# Fitting a nanobody to the helical face of a bacterial toxin

This site on a toxin from Alphaproteobacteria poses a mixed chemical problem. Its helices expose greasy and aromatic side chains beside acids and glutamines, so a binder has to cover hydrocarbon without stranding polar groups.

Target: MNYRLSAKAEADLIQIYIDGVQDFGVAQAETYQDKIDQTIELIAENPEMARLRDEITPPVRIHPVHAHVIIYLVDDNRMVRILRVRHGRENWPENPIG

Starting nanobody: QVQLVESGGGLVQAGGSLRLSCAASGSTFSIILMGWYRQAPGKQRELVAVIRPSGKTRYADSVEGRSTISSDNAKNTVYLQLSSLKPEDTAVYYCNAGIFAAGPLRNYGGYWGQGTQVTVSS

Modelled complex:
């Protein structure tokens, strides 16, 4: 397991949990967090499974998970860096990491 | 309303350890997440660790392996054990309680303690 979450990605996951509890209850929010964690682990095992999106500035890789997208990069040491976890309905392509 | 009181901060030499405590009181049944954040001078407040009611935890990369968050639900208290402290861990440490709130007030603010200073000297 070779990945790291940015501070903003950690904050994203916290907000997703809080929103999930308020919208769907604790059990659903916990299950959703587990799915995100499992997806991050899949990305870490297959770092280049998603292509680098040069059409986005800065270029990033994305992987969907339910209603969200995981935005990440692979650094020169092949460390997966999870930059953000954004809702798919947000305008994340315009400012993916901001 | 929820009130949070931090304690356990202080001056410690590099390599040392501290245990921070945060006691919650008031309408604690509304709490759905407890956590620790820190703010060094001139920097933005950053996550250190959170703990969910299930006991599941999450840590910032900067403290992973050097910190442990835990809770005593009978006392409405969460703890942050810091070890192998470095000068860059110097900051004011804040306790936060995320609360359940319906409607237009949801997720606005939660509750924060006043903070406890941790200073790590070399």
């Amino acid at each position: 397991m070779n990945y790291r979450l940015s501070a903003k990605a950690e904050a994203d996951l916290i907000q997703i949990y809080i929103d999930g509890v308020q919208d769907f209850g604790v059990a659903q929010a916990e299950t959703y967090q587990d799915k995100i964690d499992q997806t991050i682990e899949l990305i870490a095992e297959n770092p280049e499974m998603a292509r680098l999106r040069d059409e986005i500035t800065p270029p990033v890789r994305i992987h969907p998970v339910h209603a969200h997208v995981i935005i990440y990069l692979v650094d020169d040491n092949r460390m997966v860096r999870i930059l953000r976890v954004r809702h798919g309905r947000e305008n994340w392509p315009e400012n993916p990491i901001g | 309303q929820v009130q949070l009181v931090e304690s356990g901060g202080g001056l410690v030499q590099a390599g040392g350890s501290l245990r921070l405590s945060c006691a919650a009181s008031g309408s604690t049944f509304s709490i759905i997440l407890m956590g620790w954040y820190r703010q060094a001078p001139g920097k933005q407040r950053e996550l250190v660790a959170v703990i969910r009611p299930s006991g599941k935890t999450r840590y910032a990369d900067s403290v992973e392996g050097r910190s442990t968050i835990s809770s005593d639900n009978a006392k409405n208290t969460v703890y942050l054990q810091l070890s192998s402290l470095k000068p860059e861990d110097t900051a004011v440490y804040y306790c936060n309680a995320g609360i359940f709130a319906a409607g237009p007030l949801r997720n606005y603010g939660g509750y924060w303690g006043q903070g406890t200073q941790v200073t790590v000297s070399s």

Both chains are numbered sequentially, with no antibody numbering scheme. All structures and outcomes here are computed, and none has been measured. Each step mutates the best nanobody so far, called the reference.

Step 1. Binder I32 rests on target I18 and V21, and S54 hydrogen-bonds to target E30. R58 and R106 form salt bridges with target D37 and D23, respectively. Does I32→F/S54→H/R58→T/R106→K lose affinity? Prediction: yes, affinity is lost. No reliable pose emerges, and any of the four mutations could be responsible.

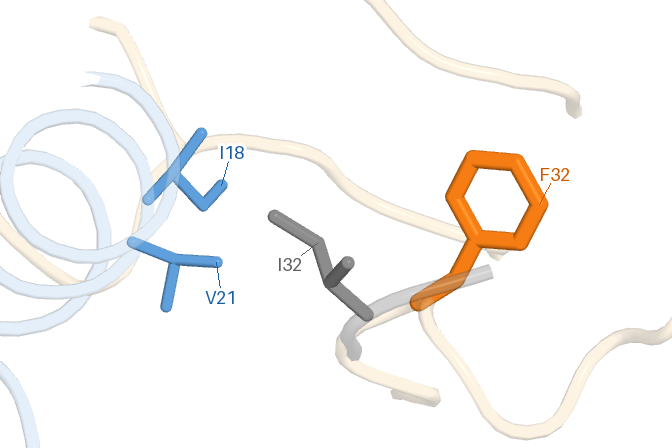
I32→F on the reference pose near target I18 and V21, with old side chains gray, new ones orange and target residues blue in all close-ups. The close-ups each come from a single predicted structure, whose polar contacts are dashed; some don't hold up in repeat predictions, and the text doesn't count them.

Step 2. Binder P53 grazes target Y17, while R106 pairs with target D23. Is P53→W/R106→N worse at binding than the reference? Prediction: yes, it is worse. Its placement is uncertain, leaving the effects of added bulk and lost charge unresolved.

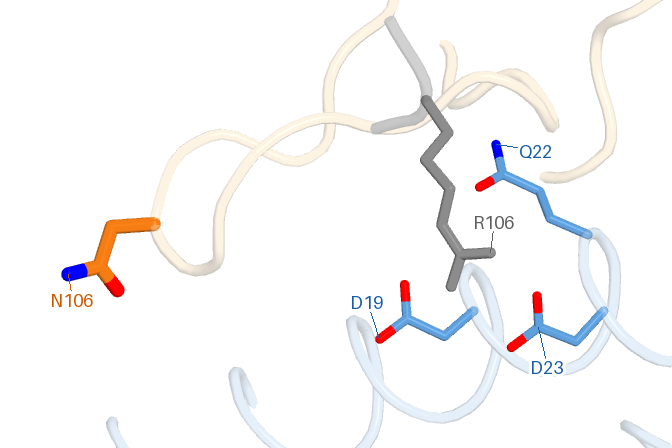
R106→N on the reference pose near target D19, Q22 and D23.

Step 3. Binder I32 covers target I18 and V21, and N107 brushes target Q22. Does I32→A/N107→P make a better or a worse binder? Prediction: a worse binder, with no dependable pose. Alanine may cover too little, or proline may constrain CDR3 awkwardly.

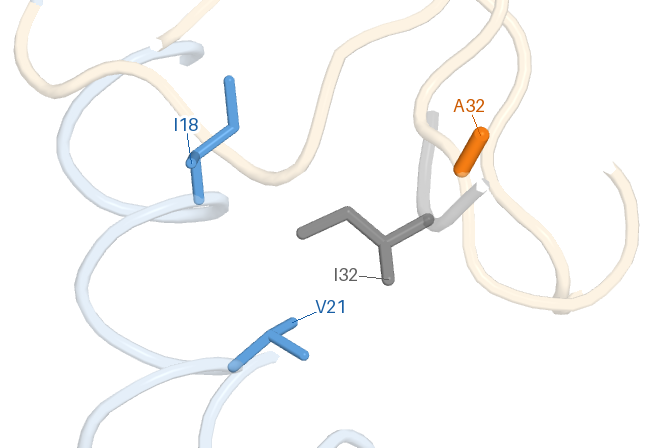
I32→A on the reference pose near target I18 and V21.

Step 4. Binder A101 lies at the fringe of target Q22, and R106 pairs with target D23. Is binding gained or reduced with A101→L/R106→Y? Prediction: reduced. The model cannot place this variant confidently, so contacts offer no explanation.

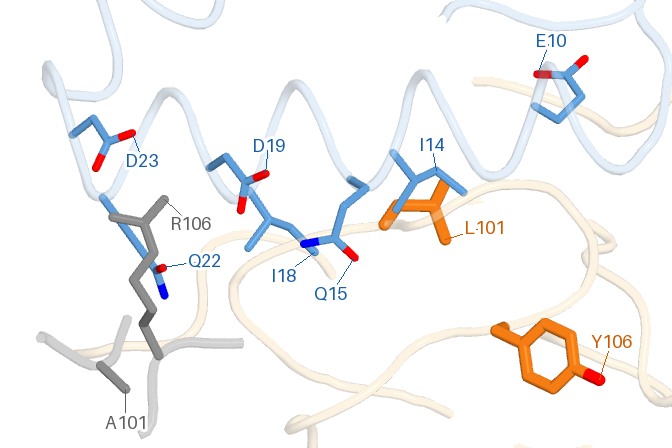
A101→L/R106→Y on the reference pose near target I18, D19, Q22 and D23.

Step 5. Binder R58 lies against target E10 and L13 and forms a salt bridge with target D37. What does R58→E do to binding? Prediction: it impairs it. No trustworthy pose results, but the likely cause is electrostatic, since an acid replaces a positive charge near two target acids.

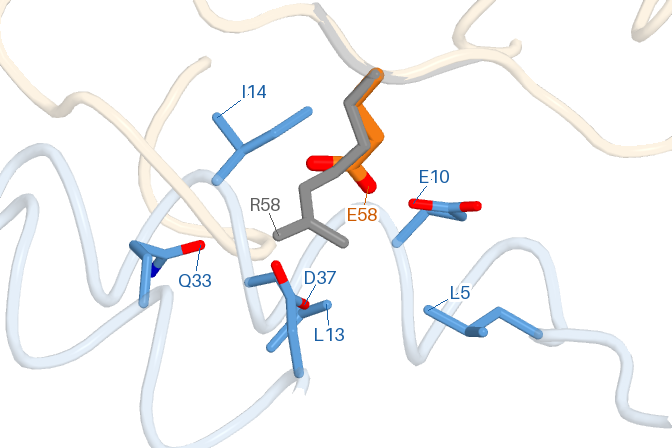
R58→E on the reference pose near target E10, L13 and D37.

Step 6. Binder F100, in CDR3, leans on target Q22. Does F100→I lose affinity? Prediction: no, it gains a great deal. Isoleucine contacts both target V21 and Q22, while binder R106 trades its salt bridge for a hydrogen bond to the target Q22 backbone. A compact, branched side chain probably seats the loop better than the ring does. This becomes the reference.

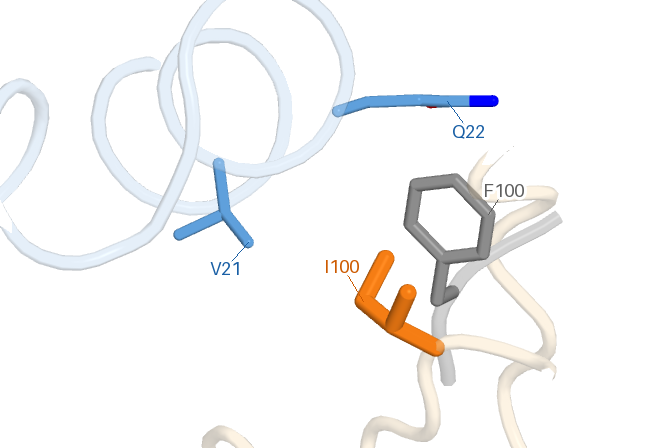
F100→I beside target V21 and Q22.

Step 7. Binder I32 now contacts target Y17 and V21, with a backbone hydrogen bond to Y17. Is I32→V worse at binding? Prediction: yes, it is worse. Valine keeps V21 but loses both interactions with Y17, and binder R106 loses its bond to the target Q22 backbone. New contacts elsewhere apparently fail to compensate.

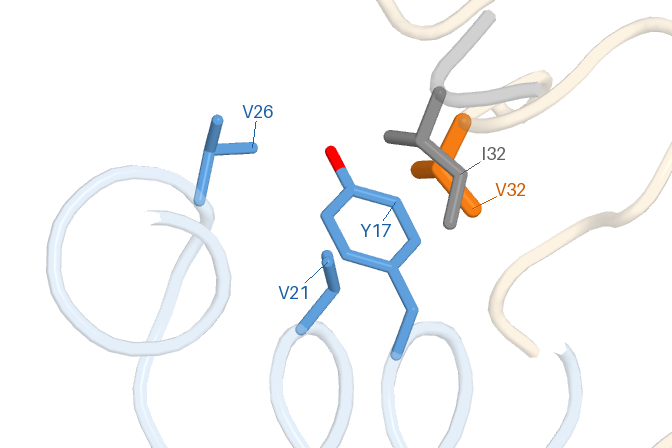
I32→V beside target Y17, V21 and V26.

Step 8. Binder P53 and N107 make only glancing contact with target Y17 and Q22, respectively. Does P53→Y/N107→R make a better or a worse binder? Prediction: a better binder. Y53 packs against target V26 and makes backbone hydrogen bonds to target Y17 and E30, while binder R52 adds a salt bridge to target D34. R107 stays peripheral, which suggests tyrosine matters more, though neither is tested alone. Both are carried forward.

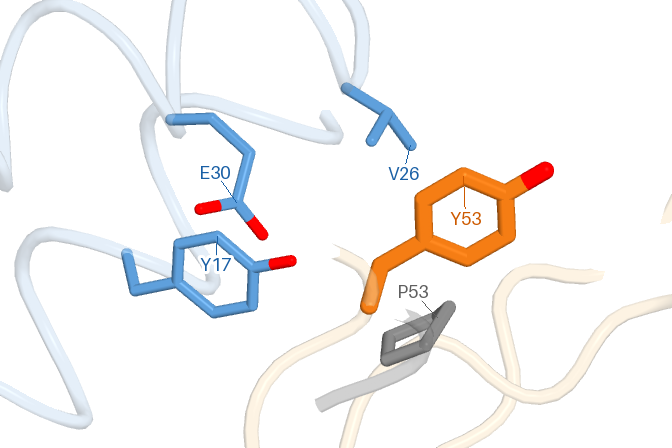
P53→Y beside target Y17, V26 and E30.

Step 9. Binder L33 sits against target Y17, and S54 holds target E30 through side-chain and backbone hydrogen bonds. Is binding gained or reduced with L33→S/S54→K? Prediction: greatly reduced, with no credible pose. Serine may leave the tyrosine uncovered, and lysine may be too long for a close fit despite its complementary charge.

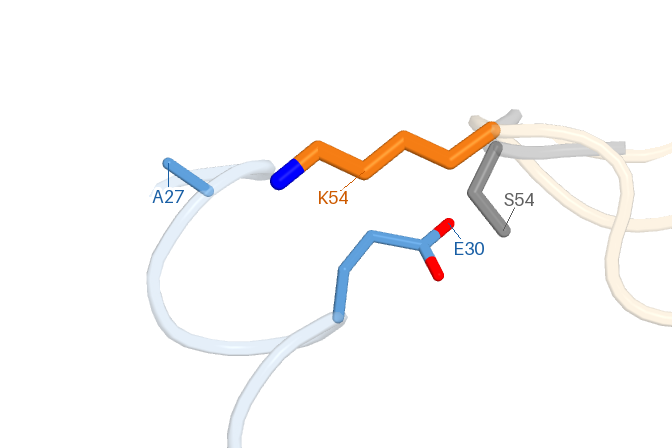
S54→K on the reference pose near target A27 and E30.

Step 10. Binder S54 bonds to target E30, R58 to target Q33 and D37, and R106 to the target backbone at Q22 and D23. I100 contacts target V21 and Q22. How does S54→I/R58→E/I100→L/R106→K affect binding? Prediction: it impairs it severely. The nanobody adopts a different pose, with I54 off the target and E58 near target Q15, I18 and the like-charged D19. Several anchors probably fail together.

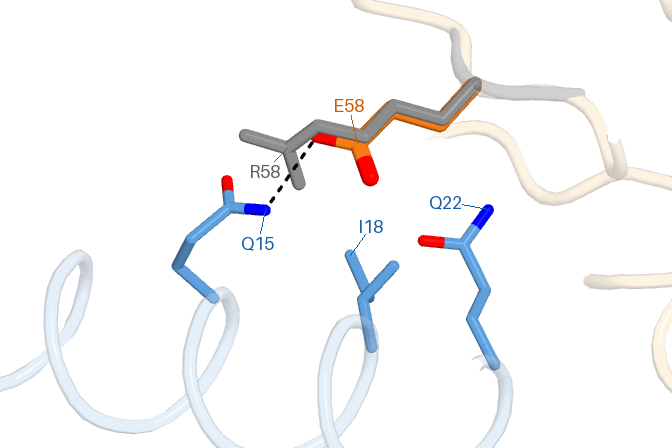
R58→E near target Q15, I18 and Q22, with the reference overlaid on the variant's pose.

Step 11. Binder L105 only skims target Q22. Does L105→V lose affinity? Prediction: no, affinity is roughly preserved. Valine makes no lasting contact, and binder Y108 takes over a backbone hydrogen bond to Q22 from R106. The leucine seems to contribute little, and the reference stands.

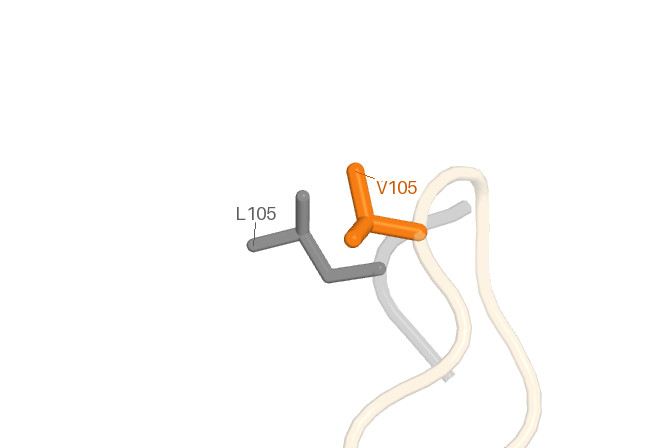
L105→V, with no target residue close enough to draw.

Step 12. Binder S54 bonds to target E30, while R58 reaches target L13, Q33 and D37. Is S54→P/R58→K worse at binding? Prediction: yes, far worse, with no settled pose. Proline lacks both serine's hydroxyl and a backbone NH, and lysine keeps arginine's charge without its broad hydrogen-bonding head. Either could explain the loss.

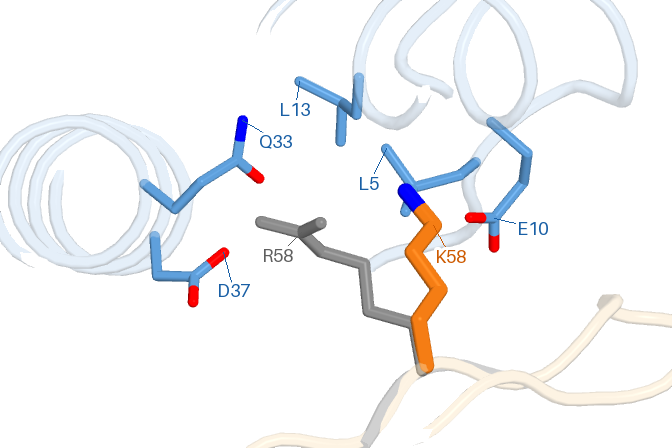
R58→K on the reference pose near target L13, Q33 and D37.

Step 13. Binder S54 bonds to target E30, Y59 grazes target E10, and I100 and R106 both meet target Q22. Does S54→P/Y59→R/I100→T/R106→T make a better or a worse binder? Prediction: a much worse binder. Its position is unresolved. Proline at 54 is again a suspect, but shares the blame with three other mutations.

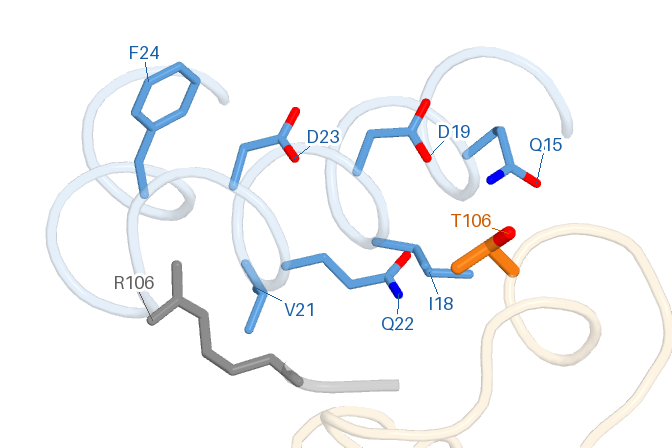
R106→T on the reference pose near target V21, Q22 and D23.

Step 14. Binder Y53 covers target V26, and R106 bonds to the target backbone at Q22 and D23. Is binding gained or reduced with Y53→A/R106→N? Prediction: reduced. A53 just brushes target Y17, N106 just brushes Q22, and binder S54 loses its backbone bond to target E30. Removing the ring may loosen CDR2, though the two mutations are not separated.

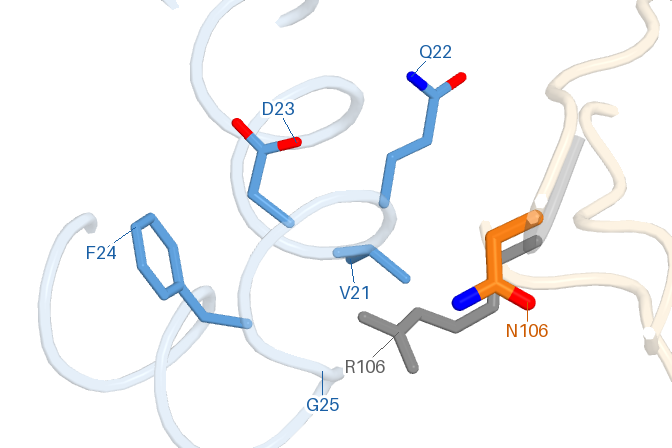
R106→N beside target Q22, D23 and neighboring residues.

Step 15. Binder I100 and Y108 together cover target I18, V21 and Q22, while Y59 and R107 lie at the margins. What does Y59→V/I100→R/R107→P/Y108→R do to binding? Prediction: it impairs it sharply. The pose shifts, R100 scarcely reaches V21, and the other three new residues make no steady contact. Arginines plausibly suit this largely nonpolar patch poorly.

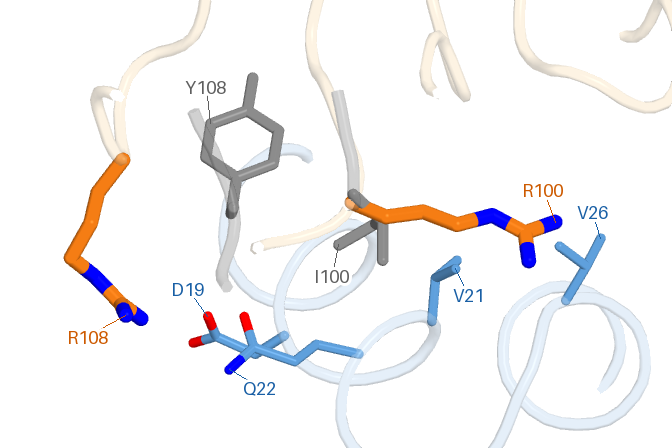
I100→R/Y108→R near target D19, V21, Q22 and V26, with the reference overlaid on the variant's pose.

Step 16. Binder R52 lies on target Y17 and forms salt bridges with target E30 and D34, while R58 pairs with target D37. Does R52→Y/R58→S lose affinity? Prediction: yes, a great deal is lost. No convincing pose remains, probably because two positive charges facing the acidic stripe disappear at once.

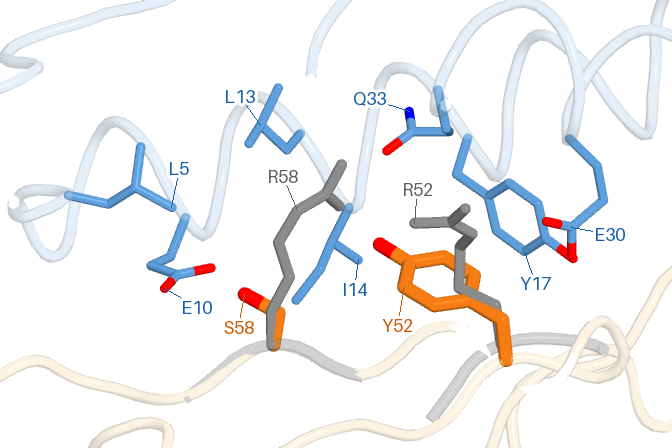
R52→Y/R58→S on the reference pose near target E10, Y17, E30 and Q33.

Step 17. Binder R106 bonds to the target backbone, Y108 rests on target I18 and Q22, and M34 and G109 have no stable target contact. Is M34→W/R106→N/Y108→V/G109→Y worse at binding? Prediction: no, it is better. V108 spans target I18, V21 and Q22 and makes a backbone hydrogen bond to Q22. Binder L33 gains target I18, while I100 lets go of V21. N106 hardly engages, and W34 and Y109 stay off the target. Valine's fit may drive the gain, but no variant isolates it. All four enter the reference.

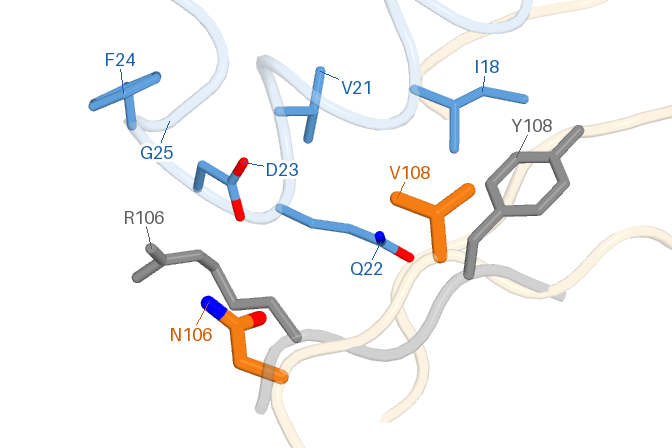
R106→N/Y108→V beside target I18, V21, Q22 and D23.

Step 18. Binder I32 still contacts target Y17 and V21. In this new background, does I32→V make a better or a worse binder? Prediction: neither, it stays comparable. Unlike in step 7, valine keeps the backbone hydrogen bond to Y17, and it touches target V26 as well as V21. The surrounding loops may now support the shorter side chain. The reference keeps isoleucine.

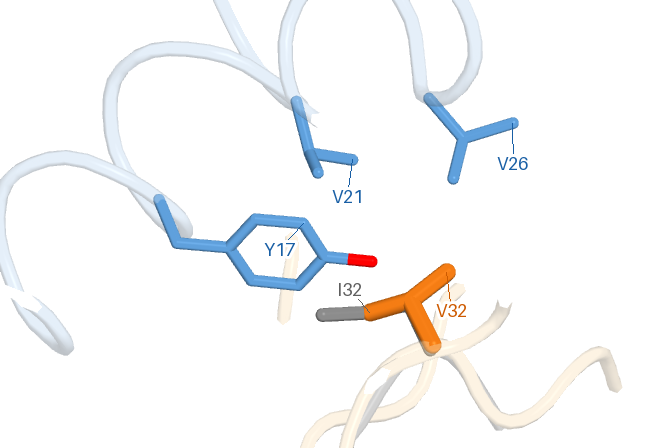
I32→V beside target Y17, V21 and V26.

Step 19. Binder G98 makes no consistent contact with the target. Is binding gained or reduced with G98→N? Prediction: neither, it is about unchanged. Asparagine meets target I18, and binder I100 and N106 pick up contacts with target V21. Burying a polar amide against isoleucine may offset those gains. The mutation is not kept.

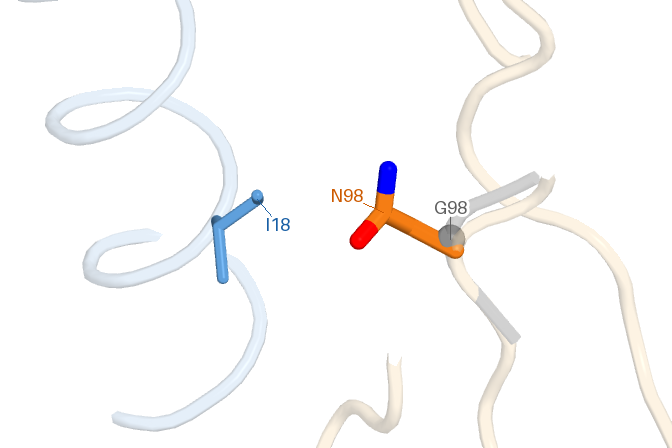
G98→N beside target I18.

The best design is the one from step 17, carrying M34→W/P53→Y/F100→I/R106→N/N107→R/Y108→V/G109→Y. It is predicted to bind far better than the start, with a confidently modelled interface.

Final nanobody: QVQLVESGGGLVQAGGSLRLSCAASGSTFSIILWGWYRQAPGKQRELVAVIRYSGKTRYADSVEGRSTISSDNAKNTVYLQLSSLKPEDTAVYYCNAGIIAAGPLNRVYGYWGQGTQVTVSS

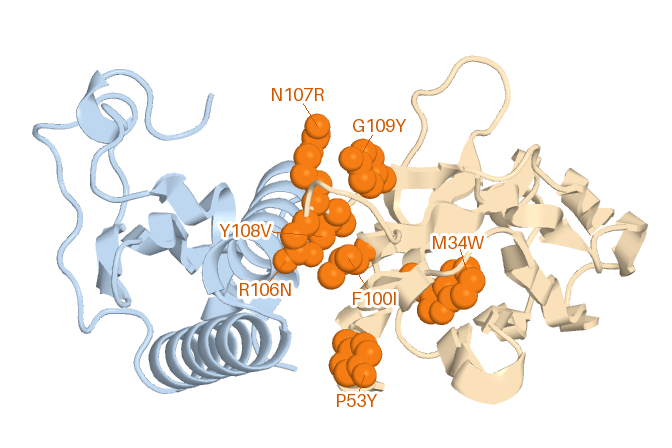
The whole final complex, with the target pale blue, the binder pale orange and side chains that differ from the start as orange spheres.

So what does this target want? Along its acidic stripe of E30, D34 and D37, the predictions favor positive charge from binder R52, K56 and R58, with a small hydrogen-bonding serine at 54. In the framework, binder L47 rests on target E10, and D61 pairs with target R4.

Over target Y17, I18, V21 and Q22, they favor aliphatic side chains at binder 32, 33 and 108, supported by backbone hydrogen bonds. Isoleucine is preferred to phenylalanine at binder 100, and the best designs place tyrosine at binder 53 against target V26. Binder 98 and 105 tolerate the changes tried, and the best design does without arginine at 106.

The clearest thing to avoid is an acid at binder 58. Replacing S54 or the arginines at 52 and 58, or putting charge on the nonpolar patch, also accompanies weaker predicted binding, though that evidence comes mostly from combined mutations.